# Changes to an antibody Fv against a GRF-type zinc finger

The target is a GRF-type zinc finger from Anthemideae.

Target sequence: MVVCACGRTAIIRTSWSNYNPGRRFYSCPITGSDCPFIDWFDPPMCQRAVAIIPGLLRGRNNLEHQLREMEQERARIRRRMM

Starting Fv, numbered sequentially along each chain: VH: QVQLVQSGAEVKKPGSSVKVSCKASGGSIDDLLISWVRQAPGQGLEWMGWIAQVLDKTNYAQKFQGRVIITADESSNTAYMELNSLKSEDTAVYYCAKRQGYSGRRRREPPGFAFDIWGQGTMVTVSS VL: DIVLTQTPLSLPVSLGDQASISCRSSQSLVHSGGNTFLHWYLQKPGQSPKLLIYKVSNRFSGVPDRFSGSGSGTDFTLKISRVEAEDLGVYFCSQISSSGRYTFGAGTKLELK

Structure prediction before any mutation:
Amino acid sequence: MVVCACGRTAIIRTSWSNYNPGRRFYSCPITGSDCPFIDWFDPPMCQRAVAIIPGLLRGRNNLEHQLREMEQERARIRRRMM
Amino acid sequence: QVQLVQSGAEVKKPGSSVKVSCKASGGSIDDLLISWVRQAPGQGLEWMGWIAQVLDKTNYAQKFQGRVIITADESSNTAYMELNSLKSEDTAVYYCAKRQGYSGRRRREPPGFAFDIWGQGTMVTVSS
Amino acid sequence: DIVLTQTPLSLPVSLGDQASISCRSSQSLVHSGGNTFLHWYLQKPGQSPKLLIYKVSNRFSGVPDRFSGSGSGTDFTLKISRVEAEDLGVYFCSQISSSGRYTFGAGTKLELK
């Protein structure tokens, strides 16, 4: 059983960093904890995944931002038509 | 075999800053938790802080809060410690150290989180 | 922060003696779940510290069995059953708190009489 330095049982989270995209790691279960990094759950990501995933994530985030802007504009237009 | 190699000795004037590097080999800086520990001449060990790059998180000893900046650069596999507003009492050997991780596949017992690999030390002398 | 107090600060010995070094903490080092992250290091002259004992009583790889650690709660002891010349130097206890912060004791110098 993997535990944090604080003694609590670790949970699993996913990294989305540029060097470990999609790689799961053990984390302290307490949100905002000052506990140190525990360990990786997954082995190192292959080089191809590291090369591709960050760009895909940036693309998805950009599309989501554009969608929210469009939804806000549609809501503004609807309010004016009332 | 993880090794930590630090930058060379430095002589600084009071009020200036110093930035010491700690290059890792045999392991990725992302996998390591690097602490900085200093030792004034003839004195004991004093923990300054650590960086956990994967968490985008640092933890500093209260004594150094506001003066120390610990960073890591994944592309060069190097950690850095910058100490600002230097005073003569900052004259010390500065060490980087890696903490113990869980070993192998079994992960049944927590490690000690002790410092199992240390850099060779960097002497920083602060004098006018 | 948790204060670690080592005694004695200097321990003169003859080779072959048994040595005992104490580390006392300002508060219990027992974390939730029962672990105690109390460690011992040896620093020989001109060298970086080396890990000897972690989690109170576990010898690190390559550490001779003449070194043993014991204790609980706030009181901890490092023992050397027969001191050899290579054991001379300064011994530090250390801990990591549940907030991820480390502290060290002031050190105990093991030296020849």
């Amino acid at each position: 059983m993997v535990v944090c330095a604080c003694g609590r049982t670790a949970i699993i989270r996913t990294s989305w960093s540029n060097y470990n995209p999609g790689r799961r790691f053990y984390s302290c279960p307490i949100t905002g904890s000052d506990c140190p990094f525990i360990d990786w759950f997954d082995p190192p990501m292959c080089q191809r995944a590291v090369a591709i995933i960050p760009g895909l994530l940036r693309g998805r985030n950009n599309l989501e931002h554009q969608l929210r802007e469009m939804e806000q504009e549609r809501a503004r237009i609807r309010r004016r038509m009332m | 075999q993880v090794q930590l190699v630090q930058s060379g000795a430095e002589v600084k004037k009071p009020g200036s800053s110093v930035k010491v590097s700690c290059k890792a080999s045999g392991g990725s800086i992302d996998d390591l938790l690097i602490s900085w520990v200093r030792q004034a001449p003839g004195q004991g060990l004093e923990w300054m802080g650590w960086i956990a790059q994967v968490l985008d998180k640092t933890n500093y000893a209260q004594k150094f809060q506001g003066r120390v900046i610990i960073t890591a650069d994944e592309s060069s596999n190097t950690a850095y410690m910058e100490l600002n507003s230097l005073k003569s009492e900052d004259t010390a050997v500065y060490y980087c150290a890696k903490r113990q991780g869980y070993s192998g596949r079994r992960r049944r017992e927590p490690p000690g989180f002790a410092f199992d690999i240390w850099g060779q030390g960097t002497m920083v002398t602060v004098s006018s | 922060d948790i204060v670690l107090t080592q005694t004695p600060l200097s321990l003169p010995v003859s080779l072959g003696d048994q040595a005992s070094i104490s580390c006392r903490s300002s508060q219990s080092l027992v974390h939730s779940g029962g672990n105690t992250f109390l460690h011992w290091y040896l620093q020989k002259p001109g060298q970086s510290p080396k890990l000897l004992i972690y989690k109170v009583s576990n010898r690190f790889s390559g550490v001779p069995d003449r070194f043993s650690g014991s204790g609980s709660g706030t009181d901890f002891t490092l023992k050397i059953s027969r001191v050899e010349a290579e054991d001379l130097g300064v011994y530090f206890c250390s801990q990591i708190s549940s907030s991820g912060r480390y502290t060290f004791g002031a050190g105990t110098k093991l030296e020849l009489k």

All structures and binding effects here are computed predictions, not measurements.

## Step 1: heavy-chain leucine 33 to threonine; light-chain histidine 31 to glutamate and serine 99 to lysine

What these changes do to predicted binding is leave it about as is. Neither the variant nor the starting design has a reliable placement on the target, so contacts cannot be compared. The starting design remains the template, the best design so far.

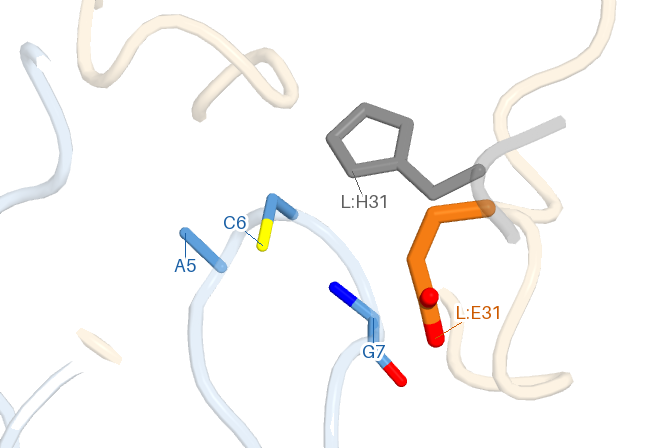
Light-chain histidine 31 to glutamate, with the old side chain gray, the new one orange, and target Ala5, Cys6 and Gly7 blue. Dashes in these pictures mark polar contacts in a single prediction; a bond that most other predictions lack is treated as absent in the text.

## Step 2: light-chain glycine 33 to alanine

Following this change in CDR-L1, the modeled complex is about equally stable. The added methyl group leaves the binder's placement unresolved and is not kept.

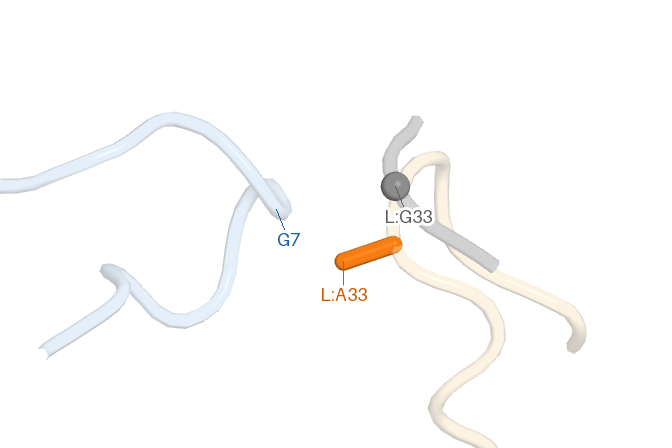
Light-chain glycine 33 to alanine, beside target Gly7.

## Step 3: heavy-chain leucine 55 to glutamate

The binder bearing this CDR-H2 glutamate is predicted to outperform the template, and replaces it. A well-defined complex now appears, in which heavy-chain Glu55 rests against target Phe25 and Phe37 and hydrogen-bonds to target Ser27. Glutamate plausibly suits this spot because its methylenes can cover aromatic rings while its carboxylate accepts a hydrogen bond, which leucine's side chain cannot do.

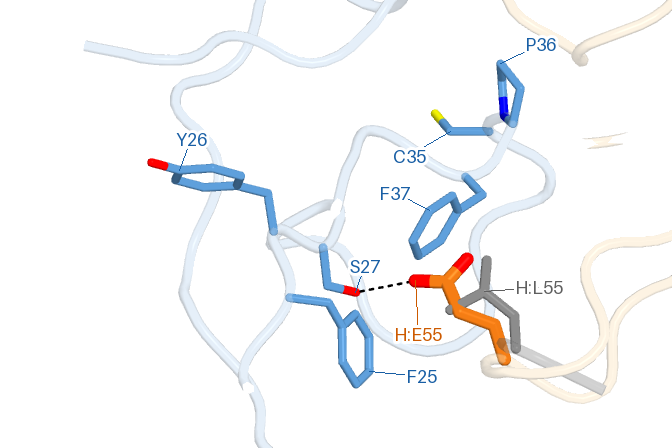
Heavy-chain leucine 55 to glutamate, near target Phe25, Ser27 and Phe37.

## Step 4: heavy-chain aspartate 31 to glutamate and alanine 52 to valine; light-chain glycine 33 to leucine

For this variant, predicted affinity declines, and the placement becomes uncertain. In the template, heavy-chain Asp31 forms a salt bridge with target Arg23 and both hydrogen-bonds to and leans on target Trp40. Heavy-chain Ala52 grazes target Phe37, and light-chain Gly33 grazes target Gly7. Every replacement is larger, so crowding is possible, but no single change can be blamed.

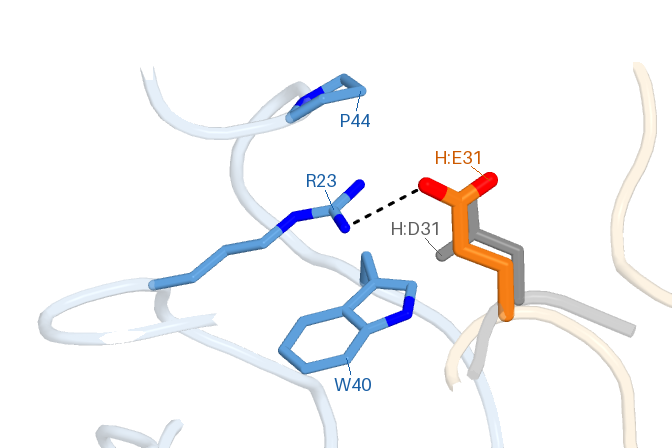
Heavy-chain aspartate 31 to glutamate, near target Arg23 and Trp40.

## Step 5: heavy-chain arginine 99 to histidine

The predicted outcome of this CDR-H3 change is a loss of affinity. Heavy-chain Arg99 hydrogen-bonds to the backbone of target Phe37 and Ile38, whereas the histidine variant cannot be placed reliably. Histidine probably lacks the reach and the multiple donors that let arginine engage backbone carbonyls.

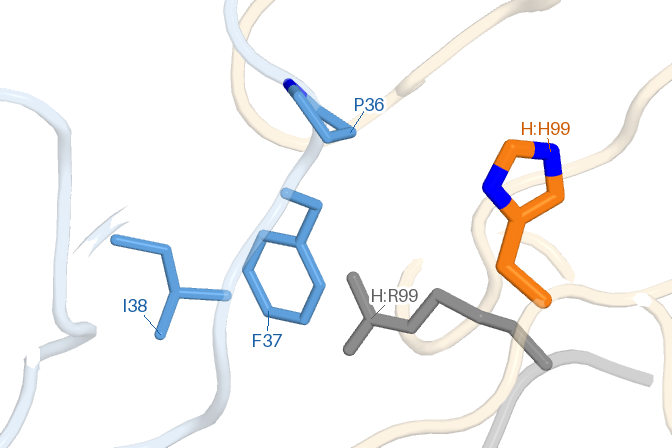
Heavy-chain arginine 99 to histidine, near target Phe37 and Ile38.

## Step 6: heavy-chain leucine 32 to glycine

This CDR-H1 change seems to help predicted binding and enters the template. Heavy-chain Leu32 has no lasting target contact, and the glycine only brushes target Phe37 and Trp40.

The larger differences lie elsewhere. Heavy-chain Tyr102 leaves target Val2, Val3 and Ile38 for Trp40 and Asp42, and heavy-chain Lys57 gains a hydrogen bond to target Ser33. Removing bulk or freeing the backbone may let the loops settle differently.

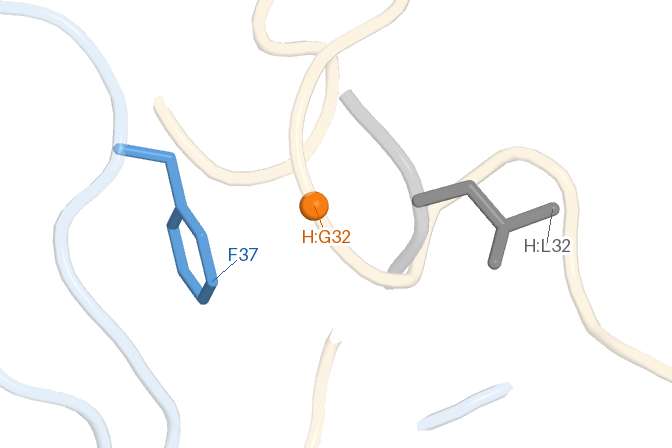
Heavy-chain leucine 32 to glycine, near target Phe37, with the old binder overlaid on the new pose.

## Step 7: heavy-chain phenylalanine 113 to isoleucine

What this CDR-H3 change does to predicted binding is weaken it. Heavy-chain Phe113 spans target Ala5, Pro36 and Ile38, while isoleucine reaches only Pro36. Hydrophobicity alone appears insufficient, as the broad ring covers a patch that the smaller, branched side chain does not.

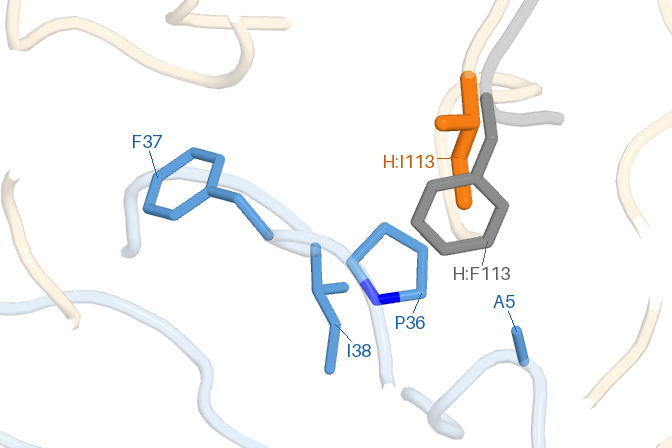
Heavy-chain phenylalanine 113 to isoleucine, near target Ala5, Pro36 and Ile38.

## Step 8: heavy-chain serine 103 to glutamate

For this CDR-H3 variant, computed affinity holds roughly steady. Neither side chain engages the target consistently, which may be why the added charge matters little. The template keeps serine.

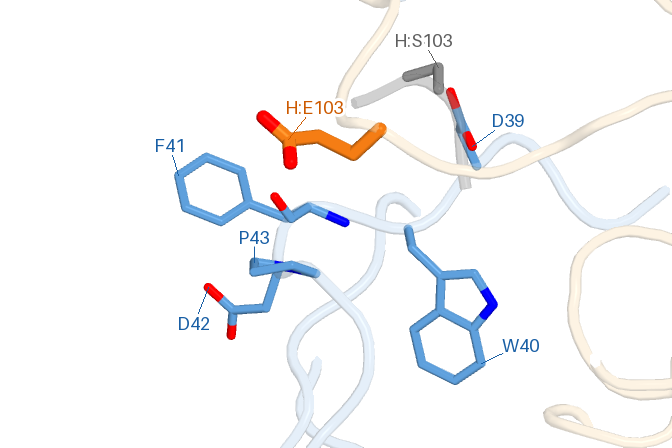
Heavy-chain serine 103 to glutamate, with target Asp39 through Pro43.

## Step 9: heavy-chain serine 28 to leucine, valine 54 to methionine and tyrosine 102 to valine

The prediction for this combination is a loss of affinity, with no dependable placement. In the template, heavy-chain Val54 nestles against target Phe25, Phe37 and Trp40, and heavy-chain Tyr102 lies along target Trp40, Asp42, Pro43 and Pro44. Heavy-chain Ser28 has no regular partner. Disturbing either packing site could explain the loss, but the effects are not separated.

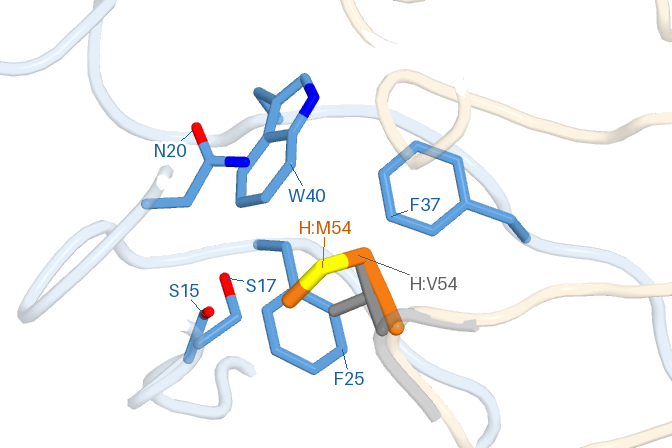
Heavy-chain valine 54 to methionine, near target Phe25, Phe37 and Trp40.

## Step 10: heavy-chain serine 28 to threonine, leucine 33 to serine and glutamate 55 to leucine

This set seems binding-neutral in the prediction and is not kept. Heavy-chain Thr28 skims target Asn20, and heavy-chain Ser33 trades leucine's packing against target Pro36 for a hydrogen bond to the target Phe37 backbone. Heavy-chain Leu55 covers target Phe25 and Phe37 but forfeits the bond to Ser27.

Elsewhere, heavy-chain Lys57 exchanges its bonds to target Ser33 and Cys35 for a salt bridge with Asp34, and light-chain Ser98 meets target Cys6. Gains and losses may cancel, and in this setting the complex stays well defined without the glutamate.

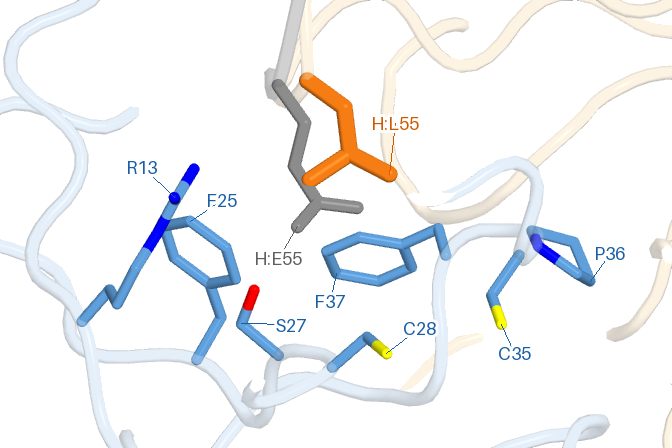
Heavy-chain glutamate 55 to leucine, near target Phe25, Ser27 and Phe37.

## Step 11: heavy-chain serine 28 to threonine; light-chain histidine 31 to asparagine and serine 99 to arginine

Following these changes, the modeled complex is more stable, and all three join the template. Light-chain Asn31 keeps histidine's hydrogen bond to the target Ala5 backbone and adds packing against target Cys6 and Gly7. Light-chain Ser98 also meets target Cys6.

Heavy-chain Thr28 has no persistent contact, and light-chain Arg99, like the serine before it, only grazes target Asp34. The contacts suggest a closer fit for the compact amide, although its contribution is not isolated.

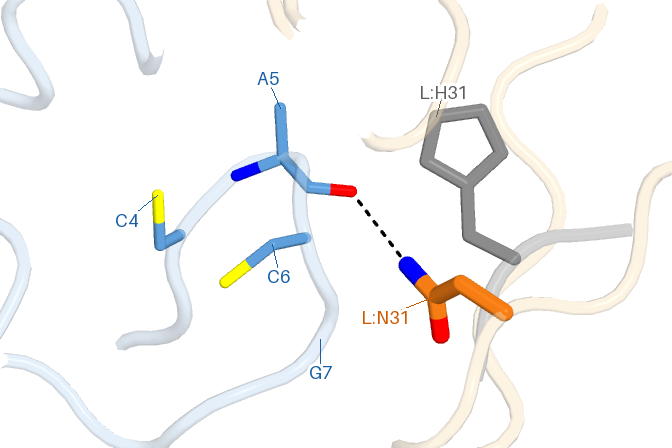
Light-chain histidine 31 to asparagine, near target Ala5, Cys6 and Gly7.

## Step 12: light-chain asparagine 31 to tyrosine

The binder bearing this CDR-L1 tyrosine is predicted to underperform the template. The asparagine's contacts with target Ala5, Cys6 and Gly7 vanish. Light-chain Ser32 and Ser98 also release target Cys6, and heavy-chain Ala52 loses target Phe37. The ring is probably too large to sit against this target loop.

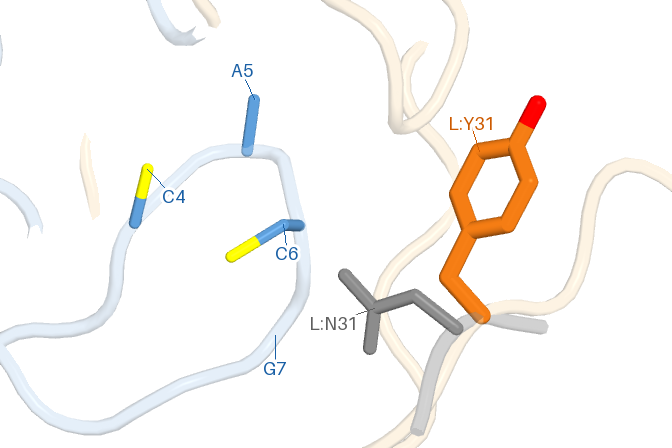
Light-chain asparagine 31 to tyrosine, near target Ala5, Cys6 and Gly7.

## Step 13: heavy-chain glutamate 55 to leucine and arginine 99 to histidine; light-chain asparagine 31 to glutamate

For this variant, predicted affinity declines sharply. Heavy-chain Leu55 keeps the aromatic packing but loses the bond to target Ser27, and heavy-chain His99 loses the bond to the target Ile38 backbone. Light-chain Glu31 holds only target Gly7, through packing and a backbone hydrogen bond.

Heavy-chain Lys57 also loses its bonds to target Ser33 and Cys35, while heavy-chain Tyr102 leaves target Asp42 and bonds through its backbone to target Asp39. The large drop may reflect several polar anchors failing together.

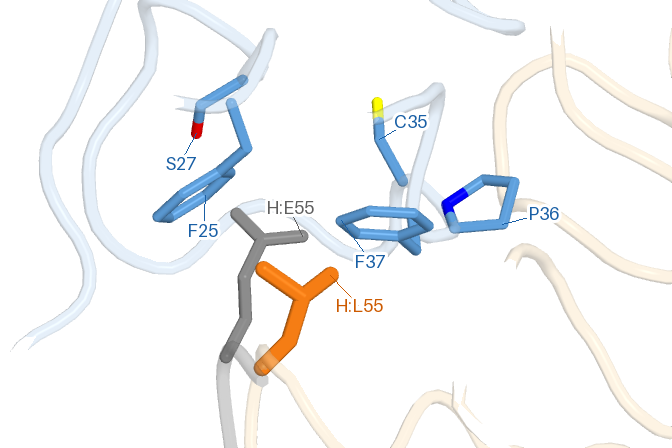
Heavy-chain glutamate 55 to leucine, with target Phe25, Ser27 and Phe37.

## Step 14: heavy-chain arginine 105 to valine

The predicted outcome of this CDR-H3 change is essentially unchanged affinity. Neither residue stays in contact with the target, so the charge appears dispensable. The template keeps arginine.

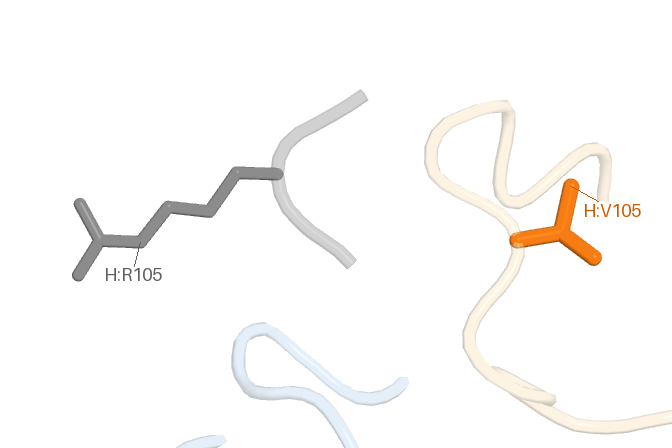
Heavy-chain arginine 105 to valine, with the old binder overlaid on the new pose and no target residue near enough to draw.

## Step 15: heavy-chain leucine 33 to serine and glycine 101 to serine; light-chain asparagine 35 to glutamine

This set seems to help predicted binding and is kept. Heavy-chain Ser33 again swaps packing against target Pro36 for a bond to the target Phe37 backbone. Heavy-chain Ser101 lightly touches target Phe37, Asp39 and Trp40, and the longer light-chain Gln35 settles against target Val3, which asparagine only grazes.

Heavy-chain Thr28 gains contact with target Tyr19, and heavy-chain Asp30 with target Ser17, while heavy-chain Ala52, Val54 and Glu55 lose their packing against target Phe37. The benefit belongs to the set, since none of its changes is tested alone.

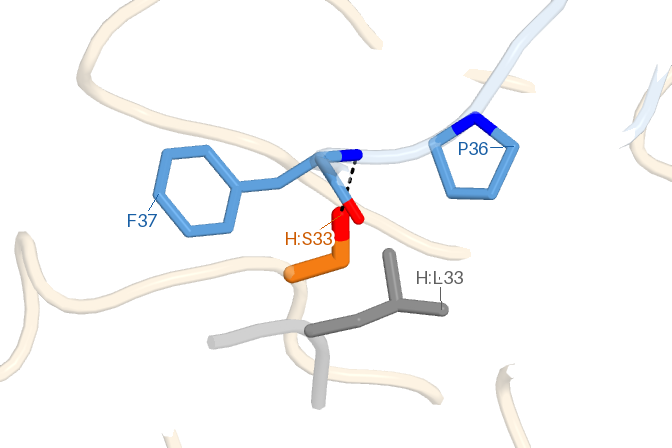
Heavy-chain leucine 33 to serine, near target Pro36 and Phe37.

## The resulting design

Step 15 gives the best design, predicted to bind far better than the start. It carries heavy-chain Thr28, Gly32, Ser33, Glu55 and Ser101, and light-chain Asn31, Gln35 and Arg99, the last now forming a salt bridge with target Asp34.

Final sequence: VH: QVQLVQSGAEVKKPGSSVKVSCKASGGTIDDGSISWVRQAPGQGLEWMGWIAQVEDKTNYAQKFQGRVIITADESSNTAYMELNSLKSEDTAVYYCAKRQSYSGRRRREPPGFAFDIWGQGTMVTVSS VL: DIVLTQTPLSLPVSLGDQASISCRSSQSLVNSGGQTFLHWYLQKPGQSPKLLIYKVSNRFSGVPDRFSGSGSGTDFTLKISRVEAEDLGVYFCSQISSRGRYTFGAGTKLELK

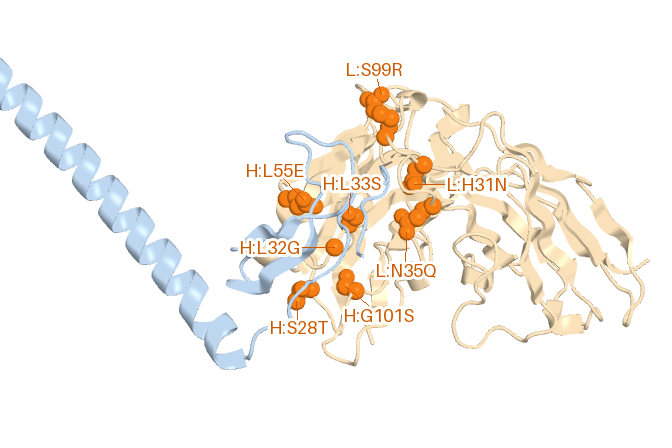
The final complex, with the target pale blue, the binder pale orange and side chains that differ from the start as orange spheres.

## What this target wants from a binder

The predictions favor broad rings over the target's nonpolar patches. Heavy-chain Phe113 covers target Ala5, Pro36 and Ile38 and has the most direct support. Contacts also point to heavy-chain Trp50 on target Pro36, heavy-chain Tyr102 along target Trp40 through Pro43, and the compact heavy-chain Val54 beside target Phe25.

They also favor polar side chains sized to reach the target's backbone: a long arginine at heavy-chain 99, a short amide at light-chain 31 and, less certainly, serine at heavy-chain 33. Carboxylates at heavy-chain 31 and 55 accept hydrogen bonds from target Trp40 and Ser27, respectively, and glycine is preferred to leucine at heavy-chain 32.

The modeled results argue against shrinking heavy-chain Phe113, shortening heavy-chain Arg99, placing a bulky ring at light-chain 31, or removing several hydrogen bonds together. Changing the charge at heavy-chain 103 or 105, neither of which holds the target, offers no predicted gain.